The surface this nanobody covers is mostly a set of β-strands, flanked by a helix and loops, with exposed aromatic side chains among charged ones. It belongs to a RusA family crossover junction endodeoxyribonuclease from Bacillota. All structures and binding effects described here are computed, and none has been measured.

Target sequence: MRNSFFIAMRVPTATHQEHKVSVVHGKPRFYEPPEVKDARQSYMAHLSKYAPREPWQGPIRLEVKFLYRDESLLTEWAWKTTKPDTDNMIKLLKDCMTRTGFWKDDCQVVSEQVEKFYSRDHEGVYIVVRTLA

Starting nanobody: QVQLQESGGGLVQAGGSLRLSCAASGRIDDAYIMGWYRQAPGKERELVATITSDGLTTYADSVRGRFTIARDNAKNTVYLQMNSLNPEDTAVYYCNAKDLGADRLGEGHYWGQGTQVTVSS

Backbone model:
């Protein structure tokens, strides 16, 4: 099985690795930055439209392209070589794909490719999910 | 392979309206972004409007509020409703289908042959 789709959304620049810590009544508290919470909500809404009826149960290849819009580009696209890091970006996406029912556990993703770009015309996330067995 | 055919262009007076259609033959799935670009003589091709498979749209600032893009996935057809036309809208209008997941960005793009829109004053 191969399922590919594009979700048009603002691509998050903050990740869940950016914890905030505050002190409440003398005890430390960890909380998720608002930008990460907003990104999670966007992912959940978009991904729910494309999740399979039943979670995929075999080994999975995941391919992801993150597109950040930059209307000032002289070319159609350019590599994005600035924060956030791809490992941080993909972790939030995979959490949301698990919660929306693409698979039972993200350990099923045995192969992945993650790229990030500036795009002149488009902003969002391109996703391919396919089976390897 | 995707083949795109535009129709609906022509000559119209300023203030008038036209509706462009783009029929796709071949497989269009959820990975494709559909859109309209235009190119006036001596100018670079510019983005006019885009639409995703689930109906999210974008518009160039120069056409916002005047043009509407729509997509009928069952008919494999994309429309551009153009209202309040002015002479600066004169251009060849191209339908575009992009699979942004091709191995390299810039691949998997399909274009129609274009349809002329001419707005007279």
């Amino acid at each position: 099985m191969r399922n590919s789709f594009f979700i048009a959304m603002r691509v998050p620049t903050a990740t869940h690795q950016e914890h905030k810590v505050s002190v409440v009544h003398g005890k430390p508290r960890f909380y998720e930055p608002p930008e990460v919470k907003d990104a999670r909500q966007s992912y959940m809404a978009h991904l729910s439209k494309y999740a399979p009826r039943e979670p995929w149960q075999g080994p999975i290849r995941l391919e992801v392209k993150f597109l950040y819009r930059d209307e000032s580009l002289l070319t159609e696209w350019a590599w994005k070589t600035t924060k956030p890091d791809t490992d941080n970006m993909i972790k939030l996406l995979k959490d949301c794909m698990t919660r929306t029912g693409f698979w039972k556990d993200d350990c099923q993703v045995v192969s992945e490719q993650v790229e990030k770009f500036y795009s002149r015309d488009h902003e969002g996330v391109y996703i391919v999910v396919r089976t390897l067995a | 392979q995707v083949q795109l055919q535009e129709s609906g262009g022509g000559l119209v007076q300023a203030g008038g309206s036209l509706r462009l259609s783009c029929a796709a033959s071949g497989r269009i799935d959820d990975a494709y972004i559909m859109g309209w670009y235009r190119q006036a003589p001596g100018k670079e091709r510019e983005l006019v409007a885009t639409i995703t498979s689930d109906g999210l749209t974008t518009y160039a600032d120069s056409v916002r509020g005047r043009f509407t893009i729509a997509r009928d996935n069952a008919k494999n057809t994309v429309y551009l409703q153009m209202n309040s036309l002015n002479p600066e809208d004169t251009a060849v209008y191209y339908c575009n289908a992009k699979d942004l997941g091709a191995d390299r960005l810039g691949e998997g793009h399909y274009w129609g042959q274009g349809t002329q829109v001419t707005v007279s004053s």

Residues are numbered sequentially along each chain, without an antibody numbering scheme. Each variant applies mutations to the best design so far and is compared with it.

The first variant combines G101R and H109F in the binder's CDR3, where G101 grazes target K65 and Y126, and H109 grazes target E76. Predicted affinity decreases sharply. No reliable pose emerges, so the contacts cannot say which mutation is responsible.

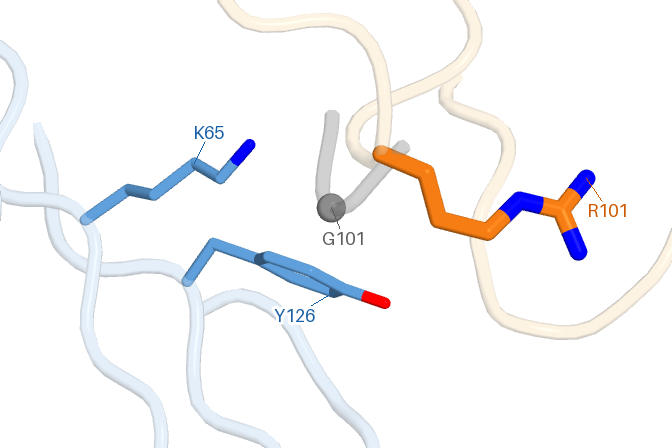
G101R beside target K65 and Y126, with the old side chain gray, the new one orange and target residues blue. Here and below, any dashes link polar atoms that lie close in one sampled model; the text follows the consensus of the predictions, so the two can differ.

Next, G101W is paired with L100E, which replaces a CDR3 leucine resting on target F6 and L67. The modelled interface deteriorates greatly, with no dependable pose. A charge probably suits those nonpolar neighbours poorly, though the tryptophan may also contribute.

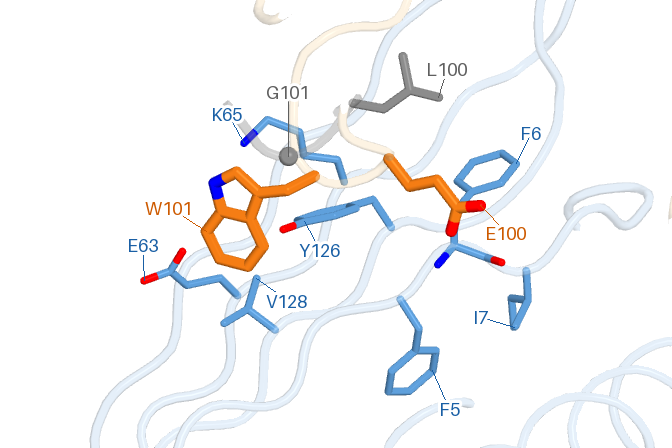
L100E and G101W overlaid on the earlier pose, near target F6, K65 and Y126.

L56K changes a CDR2 leucine that lies against target A8, while G101P replaces the glycine by target K65. Predicted affinity decreases steeply, and the binder's placement is uncertain. Proline may forbid a backbone shape that glycine allows.

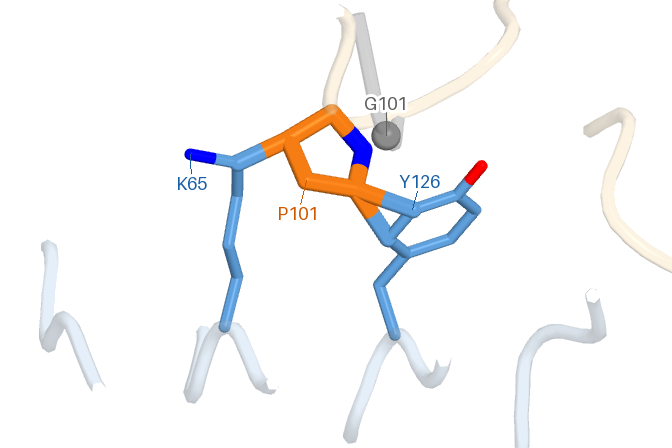
G101P with target K65 and Y126.

R104P and G106P both alter CDR3, where R104 has no lasting contact and G106 only brushes target E76 and W77. The modelled interface improves, making this the best design so far. Both prolines lie against target W77, although binder L47 loses contact with target D121. Proline rings pack well on aromatic faces and may also steady the loop, but the two contributions cannot be separated.

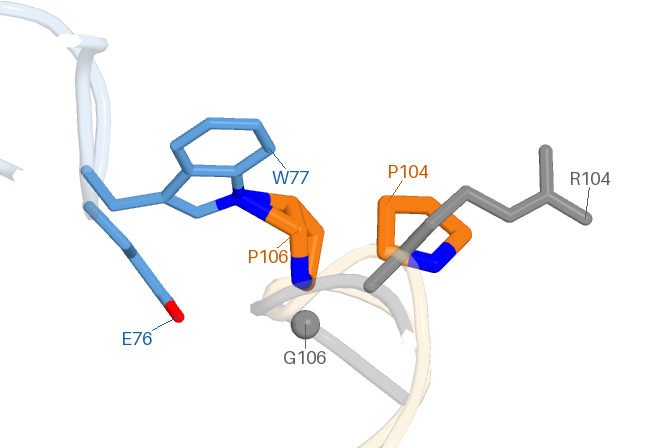
R104P and G106P with target E76 and W77.

With the prolines in place, D29H in CDR1 and T50N in CDR2 change residues that skim target S4 and H122, respectively. Predicted affinity decreases. H29 finds no stable partner and N50 only grazes target D121 and H122. Binder D30 loses its backbone hydrogen bond to target F6 and binder P104 leaves target W77, which may explain the cost.

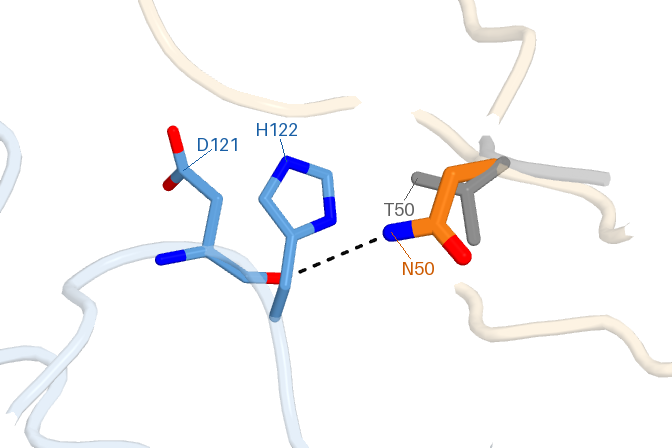
T50N with target D121 and H122.

I33L in CDR1 and T52H in CDR2 both replace residues touching target F6, with I33 also reaching target H122. The modelled interface deteriorates severely. Without a trustworthy pose, one can only suspect that the space around F6 is sensitive to side-chain shape.

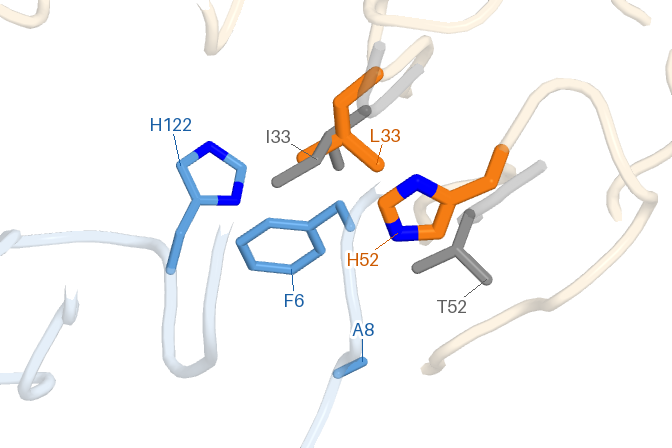
I33L and T52H with target F6, A8 and H122.

D54S removes a CDR2 aspartate that forms a salt bridge with target K49 and touches target Y50, and G101L enlarges the glycine near target Y126. A large decrease in predicted affinity follows, with no settled pose. The lost charge pair and the added bulk are both plausible causes.

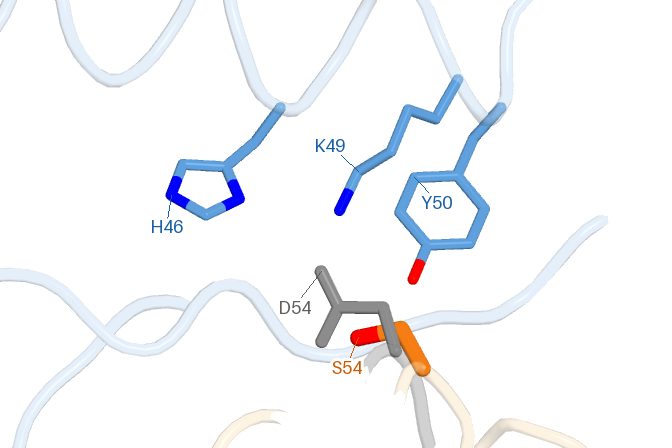
D54S with target H46, K49 and Y50.

T52I replaces the threonine on target F6, and D103L replaces a CDR3 aspartate with no regular partner. Predicted affinity increases greatly, and this becomes the best design so far. I52 spans target F6, I7 and A8. L103 packs against target K65, W77 and F117 and makes a backbone hydrogen bond to K65, while binder K98 gains a salt bridge to target D121. Both mutations put nonpolar side chains on largely nonpolar surface, the likely source of their joint benefit.

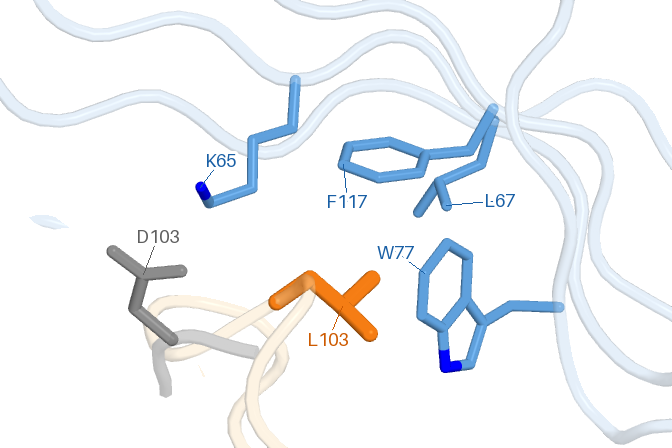
D103L with target K65, L67, W77 and F117.

On this new background, T57A changes a CDR2 residue with no steady contact, and G101R replaces the glycine that skims target K65 and Y126. The modelled interface deteriorates. A57 remains unengaged. R101 packs on Y126 and forms a backbone hydrogen bond to K65, but brings its positive charge near target R2. Binder D30 also loses target F5, F6 and Y50, so the local gains seem to come at a price elsewhere.

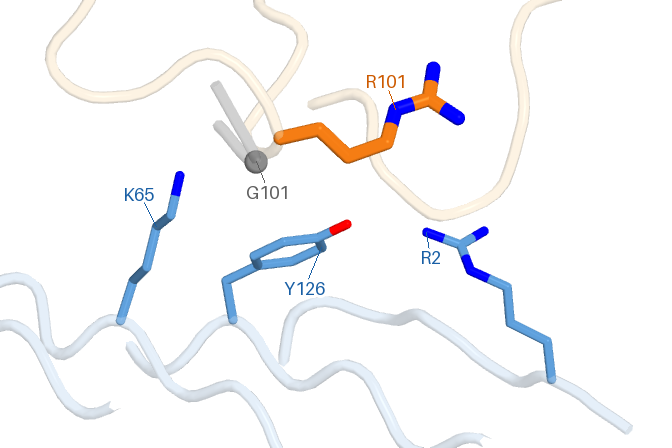
G101R with target R2, K65 and Y126.

The same G101R is then joined by A102R, at a neighbouring position with no persistent target contact. Predicted affinity decreases markedly. R101 reaches target Y126, R102 finds no partner, and binder D30 again loses its hold. Adjacent positive charges may be unwelcome near target K65.

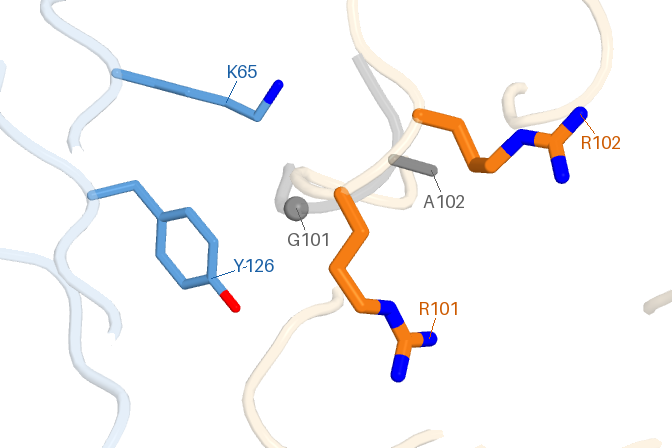
G101R and A102R with target K65 and Y126.

K98L replaces a CDR3 lysine that forms a salt bridge with target D121 and a hydrogen bond with target H122, while H109F changes the histidine grazing target E76. The modelled interface deteriorates. L98 rests on H122 and F109 on E76, but this packing apparently cannot make up for the lost polar bonds.

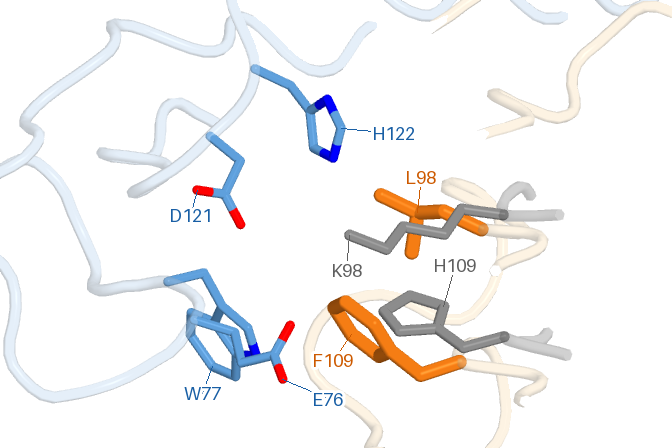
K98L and H109F with target E76, W77, D121 and H122.

L100H and L103S replace two CDR3 leucines, the first on target L67 and the second on target K65, W77 and F117. Predicted affinity decreases by a wide margin. The binder adopts a different pose, with H100 against target Q113 and S103 unengaged. This suggests that one or both leucines anchor the loop.

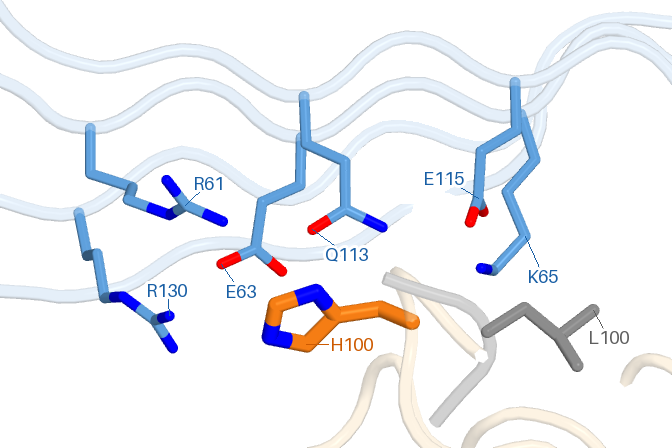
L100H near target K65, Q113 and E115, with the earlier binder overlaid on the variant's pose.

D54S now appears with G101A. The aspartate touches target K49 and makes a backbone hydrogen bond to target Y50, and the glycine lies lightly against target K65 and Y126. The modelled interface deteriorates. A101 gains a backbone hydrogen bond to K65, but S54 hardly reaches its partners, and binder K98 and D99 lose bonds to target D121 and Y126, respectively. Either mutation could be responsible.

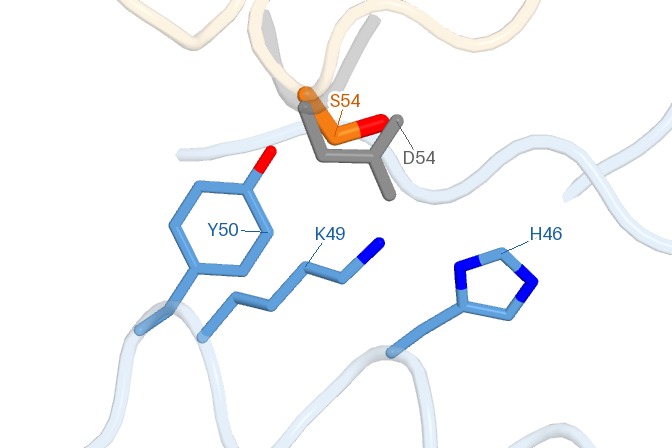
D54S with target H46, K49 and Y50.

I33L and L56P change the isoleucine between target F6 and H122 and the leucine on target A8. Predicted affinity decreases strongly. P56 keeps A8, but L33 touches only H122, and binder D30 loses its backbone bond to F6. Isoleucine's branching may fit this site better, though the proline could also distort CDR2.

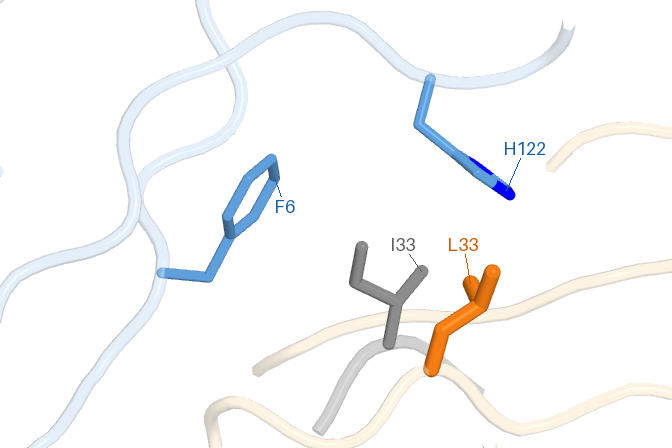
I33L with target F6 and H122.

G101Y puts an aromatic ring in place of the glycine beside target K65 and Y126, and P104L replaces the proline that now rests on target W77 and W79. The modelled interface deteriorates greatly. No credible pose remains to distinguish crowding at 101 from loss of the proline.

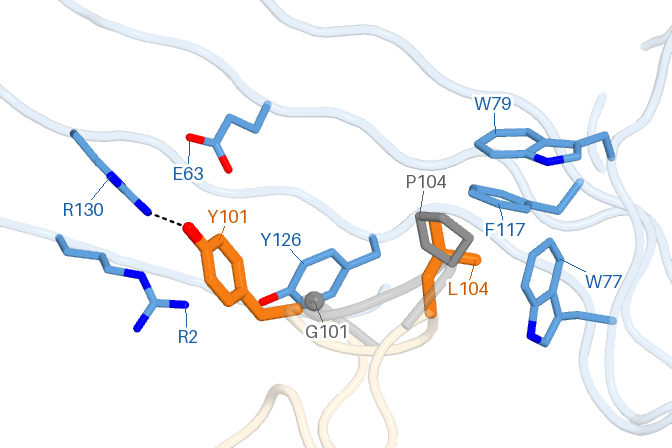
G101Y and P104L with target W77, W79, F117 and Y126.

D99H changes a CDR3 aspartate that packs against and hydrogen-bonds to target Y126, while P104A removes the ring lying on the target's two tryptophans. Predicted affinity decreases sharply, and the pose is unresolved. Both replacements of P104 fit a need for proline there, though neither is tested alone.

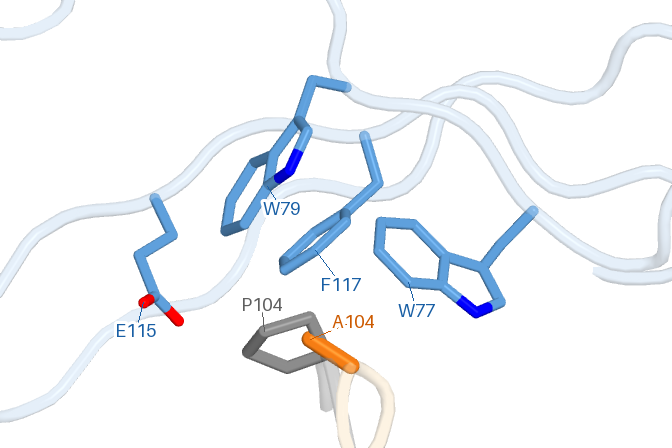
P104A with target W77, W79, E115 and F117.

S53L replaces a CDR2 serine hydrogen-bonded to target Y50, and G101W replaces the glycine brushing target K65 and Y126. The modelled interface deteriorates substantially. W101 spreads across target E63, K65, Y126 and V128, yet L53 finds no partner and binder D30 loses target F5, F6 and Y50. A broad new contact apparently does not compensate for losing established ones.

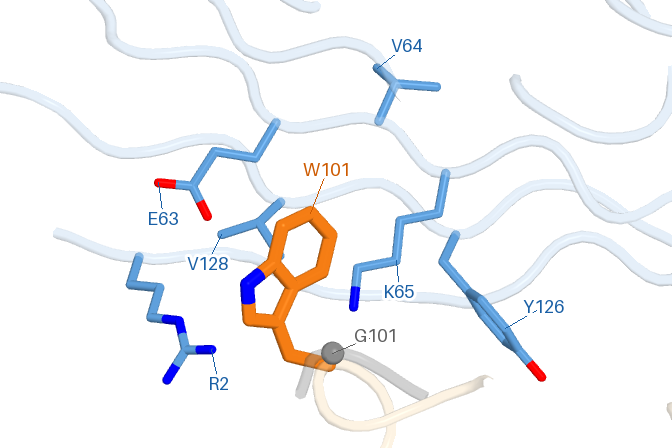
G101W with target E63, K65, Y126 and V128.

The best design overall carries T52I, D103L, R104P and G106P. Its predicted affinity is far higher than that of the starting nanobody, and its interface is modelled with confidence.

Final sequence: QVQLQESGGGLVQAGGSLRLSCAASGRIDDAYIMGWYRQAPGKERELVATIISDGLTTYADSVRGRFTIARDNAKNTVYLQMNSLNPEDTAVYYCNAKDLGALPLPEGHYWGQGTQVTVSS

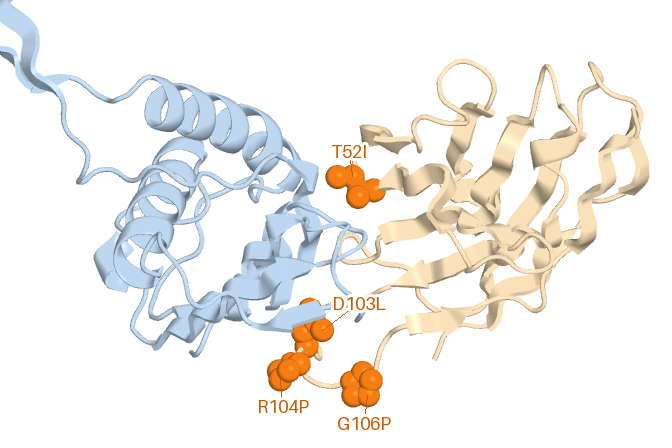
The final complex, with the target pale blue, the binder pale orange and the mutated side chains as orange spheres.

For this target, the predictions favor nonpolar side chains on two patches. Binder I33, I52 and L56 cover the strand from target F6 to A8. Binder L100, L103 and P104 cover target L67, F117, W77 and W79, with P106 perhaps supporting the loop. Around these patches, the predictions favor keeping the polar partners: binder D30 for its backbone bond to target F6, S53 and D54 at target Y50 and K49, K98 at target D121 and H122, and D99 at target Y126.

The changes to avoid are polar replacements for the CDR3 leucines, nonpolar replacements for the hydrogen-bonding side chains, and anything that dislodges binder D30. Glycine is the safest choice at binder position 101, since every variant replacing it lowers predicted affinity, even when it adds contacts. Because all mutations come in pairs, these preferences for individual positions remain inferences.